Shaping a nanobody against a fission yeast CTO1 family protein

The starting design is a nanobody with no reliably predicted position on its target, the CTO1 family protein C17G9.12c from Schizosaccharomyces pombe. Every gain, loss and tie below, like every structure, is computed rather than measured.

Target sequence: MLYIVDFDETITTYDTIHLLAEAVNKPEEWSVISDKYWQEYLAWREALPHSTTLTSYLPLLGGSRYLEEASIKRIEKSQYFSGLSEGALDNIVQLITLRAGFVEFINALVPDLRVSKTIFHVLSVNWSARVIEQTLLHHTDLTADLLCVHANDFDFDTSTNTTNGRILARNASSLLMNSTDKVREFRRIVQTDAVSSPLNVVYIGDSPTDFGCLQISPISILMRSNQKYYDILSRFEDVQLVDISEFPVQKAVPGKKIIYTCSDWCAIQKAFLA

Starting nanobody: EVQLVESGGGLVQPGGSLRLSCAASGFTVSSNYMSWVRQAPGKGLEWIGRIYTSGSTSYNPSLKSLVTISRDNSKNTLYLQMNSLRAEDTATYYCARSQWYRTGKDYWGQGTTVTVSS

A model of the two together, with the target as the first chain:
Amino acid sequence: MLYIVDFDETITTYDTIHLLAEAVNKPEEWSVISDKYWQEYLAWREALPHSTTLTSYLPLLGGSRYLEEASIKRIEKSQYFSGLSEGALDNIVQLITLRAGFVEFINALVPDLRVSKTIFHVLSVNWSARVIEQTLLHHTDLTADLLCVHANDFDFDTSTNTTNGRILARNASSLLMNSTDKVREFRRIVQTDAVSSPLNVVYIGDSPTDFGCLQISPISILMRSNQKYYDILSRFEDVQLVDISEFPVQKAVPGKKIIYTCSDWCAIQKAFLA
Amino acid sequence: EVQLVESGGGLVQPGGSLRLSCAASGFTVSSNYMSWVRQAPGKGLEWIGRIYTSGSTSYNPSLKSLVTISRDNSKNTLYLQMNSLRAEDTATYYCARSQWYRTGKDYWGQGTTVTVSS
């Protein structure tokens, strides 16, 4: 089994990116940056046409690239994330809590990871692959050799051993900012591992940035972090939402993508590792 | 489950004041960036302001003399105080758990309608 898994609100209980901004602790400078993004996001959202299918919705989500790029450029130009130490980033790990059942699920998976019977990847639009890695290494039996994180990361100035204010891609061809970027990197992961092993692929995510990967993955799981995201998918004519307790469904409805749903990792473990 | 429920809307005379409430459940208001947004009839969405986890606030410059955002952490509730209301302040007012860096990760309430009638 090849697992490709979102981080924020899929593995974690809450979104963690705001903790990165708080570690800098310059709320007035951050408000200028974040309020501009929020205004651009509201304008973009107002202009979205109505969609009745996931297939037609996904290109609209891809249309957010210009505002996501503008946000990253503002962050870099302001140098907001310049001067963070590794220790400051590692302190954020102590503030992160994991969704129920994840630690048990991943620790049960470790024996198969060591012999390459299964493979585990994180695919995230988060800005710190370091925080993702340290969170997983701190809370689980994972070792660095068993974990691959595809996300953005802070770049370091080697002369000061602190962050230099840039946000770069890590284990990805370019920055991960939206659903389209996640699909690009999902396909790269599958091509690499499908060449090496005939593994079945599971994608697990919680939000619209995951919807592209949920459409194309052989096995797709929506972690129910927010009823709004469930409701969006439930209205699409080309989607069938099925509780993970019914895995595997023997017969899909023609023309509909099955996306399994759950609220925690205990349900995933019961369905896949029982 | 995340829920945001706005209340306190209604009819108010020009020059009047009104306090809107947003009751949150399924998450902690003080651990998130929270925003107020409004939409006048036939108009686009207009950002009003935000409260950060620290309790600091930021406002739309065109509105900052008219509005105050606050919260009560013991009640898990966000507030919008509006003063010196004008006819152009007639709108549906929403609270949101803001996603200031990701499309599609915001959560909004159902809204409460304020009508300022001369």

Each round makes replacements in the template, the best nanobody so far.

Round 1. Isoleucine in place of Thr103 and tyrosine in place of Lys105, both in the CDR3 loop, score as poorly as the start. The nanobody still has no dependable placement, so there are no contacts to interpret, and the template stays.

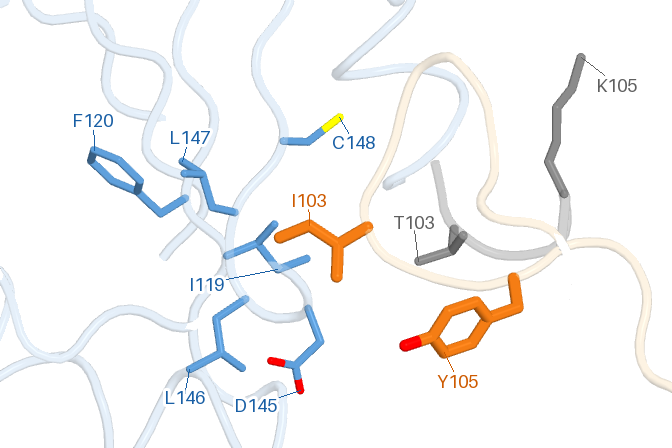
Isoleucine at 103 and tyrosine at 105 with target Ile119, Phe120 and Leu146, the old binder overlaid on the new pose (old side chains gray, new orange, target blue). Throughout, dashed lines are the polar contacts of just the one model drawn; the text goes by what most predictions agree on, which may be fewer bonds.

Round 2. With arginine in place of Ser54 in CDR2 and serine in place of Lys105, the nanobody is predicted to bind far better. It now has a defined position: Arg54 rests against target Glu22 and hydrogen-bonds to Asn25, while the backbone of Ser105 bonds to target Tyr229. This round cannot separate the two contributions, and both replacements enter the template.

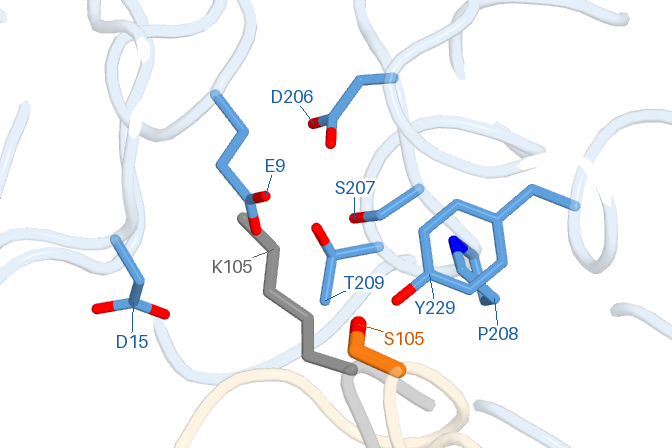
Serine in place of Lys105, with target Glu9, Asp15, Asp206 and Tyr229.

Round 3. Serine in place of Arg54, together with methionine in place of Gln99 in CDR3, leaves predicted binding about level. Ser54 gives up target Glu22 and Asn25 and only grazes Pro27. Met99 lies against target Asp15, whereas glutamine brushes Tyr37 and Trp38. Arg54 may be dispensable, or methionine may offset its loss. Neither replacement is kept.

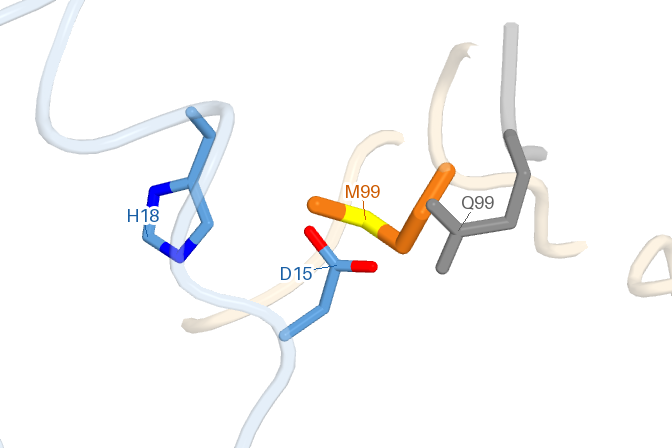
Methionine in place of Gln99, with target Asp15 and His18.

Round 4. Arginine in place of Ser56 in CDR2 has a roughly neutral predicted effect. Serine hardly reaches target Pro27, while the longer arginine lies along Pro27 and Glu28 and hydrogen-bonds to Ser31. Elsewhere, binder Arg50 loses its salt bridge to target Asp35, which may cancel the gain. The template is unchanged.

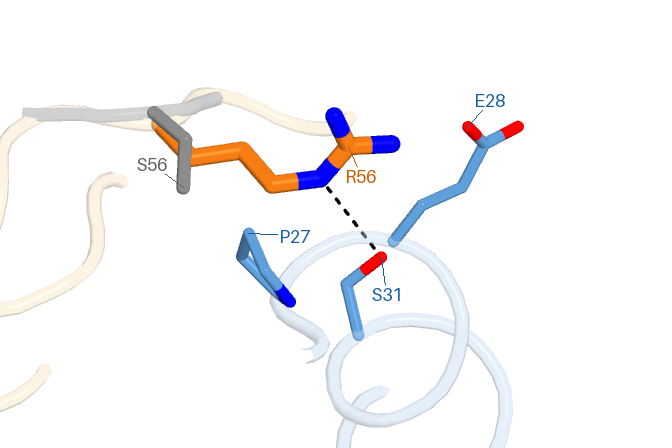
Arginine in place of Ser56, with target Pro27, Glu28 and Ser31.

Round 5. Serine in place of Arg54, arginine in place of Ser56 and valine in place of Ser98 in CDR3 are together expected to reduce affinity. Arg56 repeats its round 4 contacts, and Val98 meets target Trp38 as serine does. Ser54, however, holds no lasting contact, and binder Trp100 leaves target His18. These losses may matter, but no single replacement can be blamed. All three are dropped.

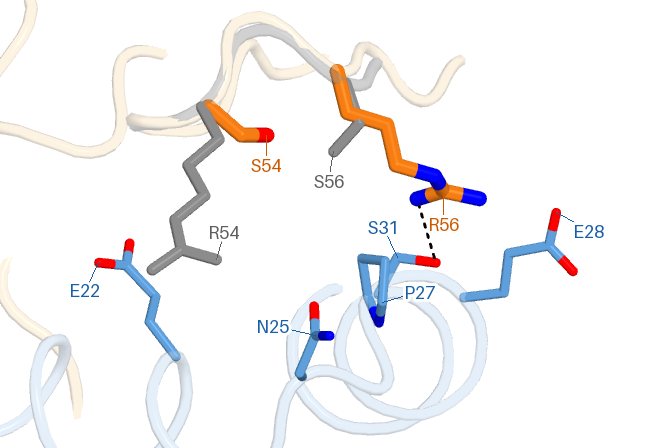
Arginine at 56 and serine at 54, with target Glu22, Asn25, Pro27 and Ser31.

Round 6. A design with arginine in place of Ser56 and tyrosine in place of Arg102 in CDR3 scores below the template and is set aside. Arg102 forms salt bridges with target Glu9, Asp15 and Asp206. Tyrosine hydrogen-bonds to Asp15 and touches Val125 and Thr209, but brings no charge to this acidic cluster. Since Arg56 alone is neutral, losing Arg102 is the likely cause.

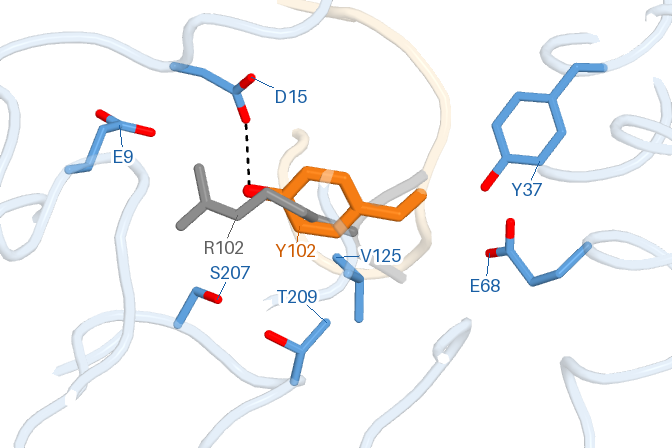
Tyrosine in place of Arg102, with target Glu9, Asp15, Val125 and Thr209.

Round 7. Leucine in place of Gly104 in CDR3 scores about even with the template. It keeps glycine's backbone hydrogen bond to target Tyr41, adds one to Lys228, and nestles among Trp44, Leu48, Tyr57, Leu61 and Pro208. That hydrophobic patch suits leucine, but losses elsewhere, including the bridge from binder Arg50 to target Asp35, may balance the benefit. Glycine stays.

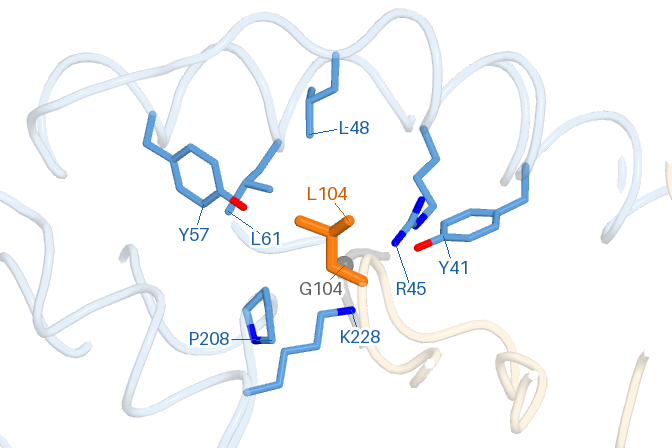
Leucine in place of Gly104, with target Tyr41, Leu48, Tyr57 and Leu61.

Round 8. Arginine in place of Ser56 and alanine in place of Tyr101 in CDR3 are expected to enhance affinity. Arg56 makes its earlier contacts, including a salt bridge to target Glu28. Where Tyr101 touches target Asp15, Ile17, Val125 and Trp127, alanine keeps only Trp127, and binder Arg102 now reaches Ile17. Comparison with round 4 points to alanine as the difference, perhaps because it gives Arg102 more room. Both replacements join the template.

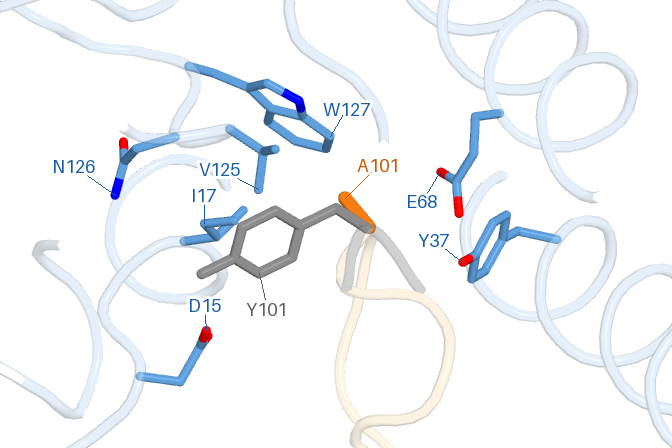
Alanine in place of Tyr101, with target Asp15, Ile17, Val125 and Trp127.

Round 9. Glutamine in place of Tyr52 in CDR2 makes little predicted difference. Tyrosine leans on target Ser31 and Ser34 and hydrogen-bonds to Asp35, while glutamine bonds to Ser31 and the Pro27 backbone. This polar surface seems to accept either set of contacts, and the template retains tyrosine.

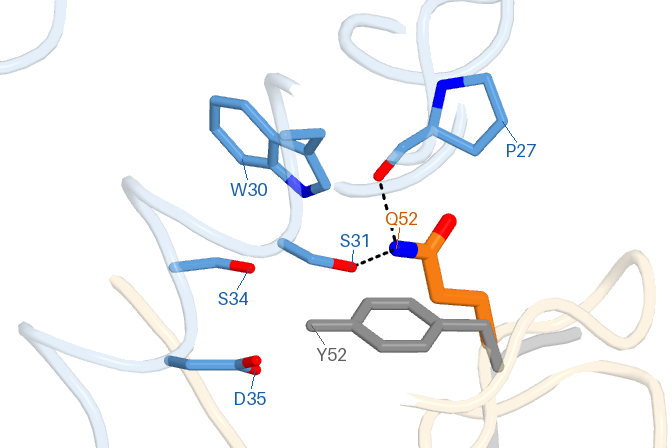
Glutamine in place of Tyr52, with target Pro27, Ser31, Ser34 and Asp35.

Round 10. For histidine in place of Arg102, the predicted effect is negative. Histidine settles against target Glu68, Val125, Met177, Asn178 and Thr209, and the salt bridges to Glu9, Asp15 and Asp206 disappear. It is shorter than arginine and mostly uncharged at neutral pH, which probably makes it a poor partner for those acids. Arg102 remains.

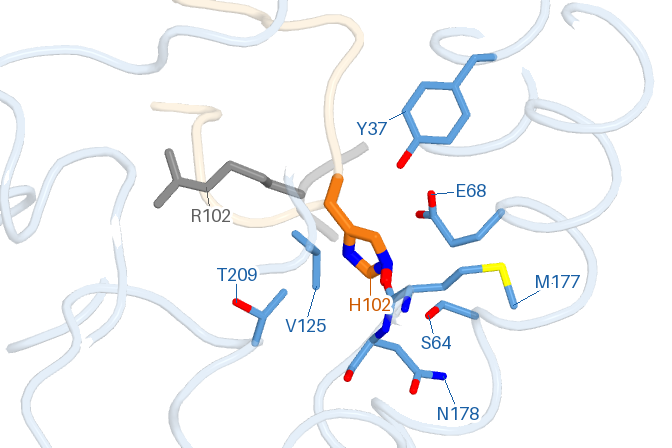
Histidine in place of Arg102, with target Glu68, Val125, Met177 and Asn178.

Round 11. With aspartate in place of Ser98 and phenylalanine in place of Arg102, the nanobody is predicted to bind far more weakly. Phenylalanine trades the acidic cluster for target Glu68, Ile72, Val125, Trp127 and Met177, and its ring offers neither charge nor hydrogen bonds. Asp98 still touches target Trp38, where a negative charge could carry its own cost. The two effects cannot be separated, and both replacements are discarded.

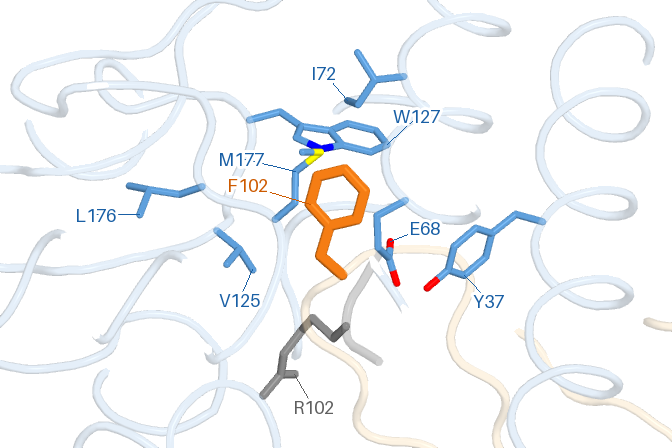
Phenylalanine in place of Arg102, with target Ile72, Val125, Trp127 and Met177.

Round 12. Leucine in place of Ala101, tyrosine in place of Arg102 and lysine in place of Ser105 probably score below the template. Leu101 keeps target Trp127 and adds Ile17, while Tyr102 contacts target Ile17, Val125 and Thr209. Lys105 takes over the salt bridges to target Glu9, Asp15 and Asp206, yet a charge delivered from there may not fully replace arginine's broad, hydrogen-bonding tip. The template stands.

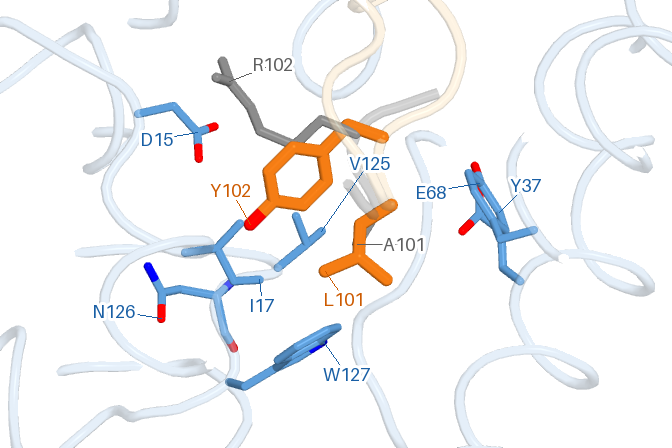
Tyrosine at 102 and leucine at 101, with target Asp15, Ile17, Val125 and Trp127.

Round 13. Given valine in place of Trp100 in CDR3, the nanobody is predicted to bind more tightly. Tryptophan touches target Ile17, Trp30, Tyr37 and Trp127, whereas valine keeps the first two and adds His18. Binder Tyr33 also gains a hydrogen bond to target Glu22. Valine may fit this hydrophobic spot more comfortably than the bulky double ring, and it enters the template.

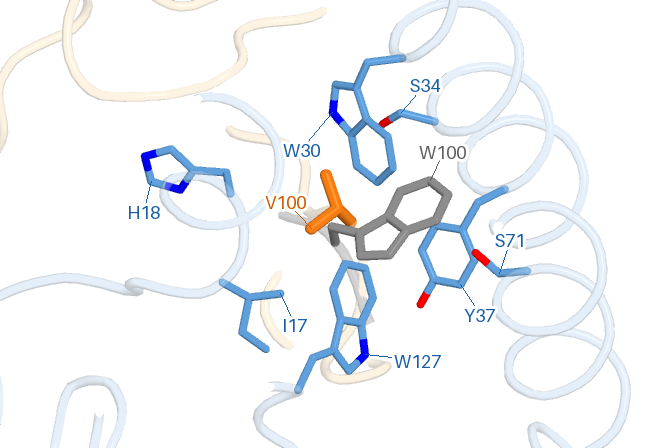
Valine in place of Trp100, with target Ile17, His18, Trp30 and Trp127.

Round 14. Tyrosine in place of Val100 scores about the same as the template. It leaves target Ile17 and His18, contacts Trp30, Ser34, Tyr37, Ile75 and Trp127, and hydrogen-bonds to Ser71. Small size therefore seems not to be essential here, as a single ring with a bonded hydroxyl does as well. Valine is retained.

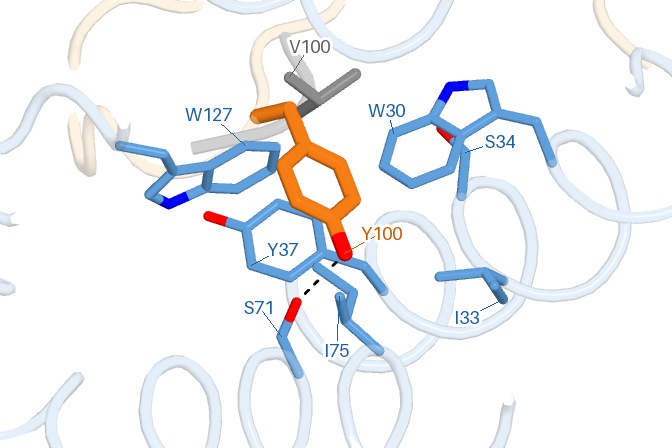
Tyrosine in place of Val100, with target Trp30, Tyr37, Ser71 and Trp127.

The best design is the round 13 template, carrying Arg54, Arg56, Val100, Ala101 and Ser105. It is predicted to bind far better than the start, with a confidently modelled interface.

Final nanobody: EVQLVESGGGLVQPGGSLRLSCAASGFTVSSNYMSWVRQAPGKGLEWIGRIYTRGRTSYNPSLKSLVTISRDNSKNTLYLQMNSLRAEDTATYYCARSQVARTGSDYWGQGTTVTVSS

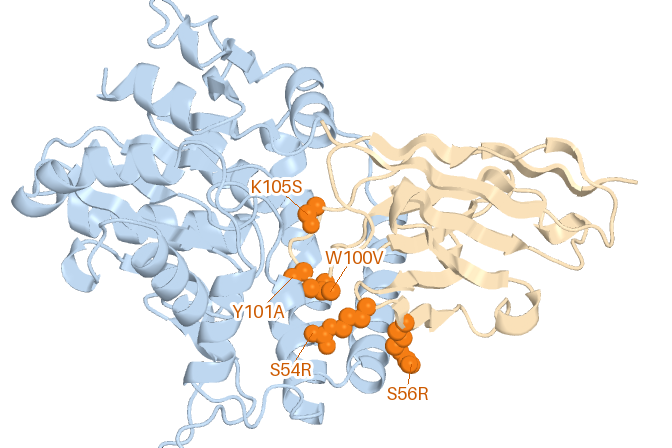
The final complex, with the target pale blue, the binder pale orange and side chains that differ from the start as orange spheres.

Above all, the predictions favor arginine at binder position 102, facing target Glu9, Asp15 and Asp206. Beside it, they prefer alanine to tyrosine at 101, and valine or tyrosine to tryptophan at 100. Serine at 105 and arginine at 54 arrive together with a defined pose and are worth keeping.

Polar and basic CDR2 residues, including Arg50, Tyr52 and Arg56, suit the target surface from Glu22 to Asp35. Framework Trp47 and Trp108 cover target Trp38 and Leu42, and binder Asp106 pairs with target Arg45 and Lys228, though no round tests those three binder positions. Extra bulk at 104 brings no predicted gain, and the main thing to avoid is trading the charge at 102 for an aromatic ring.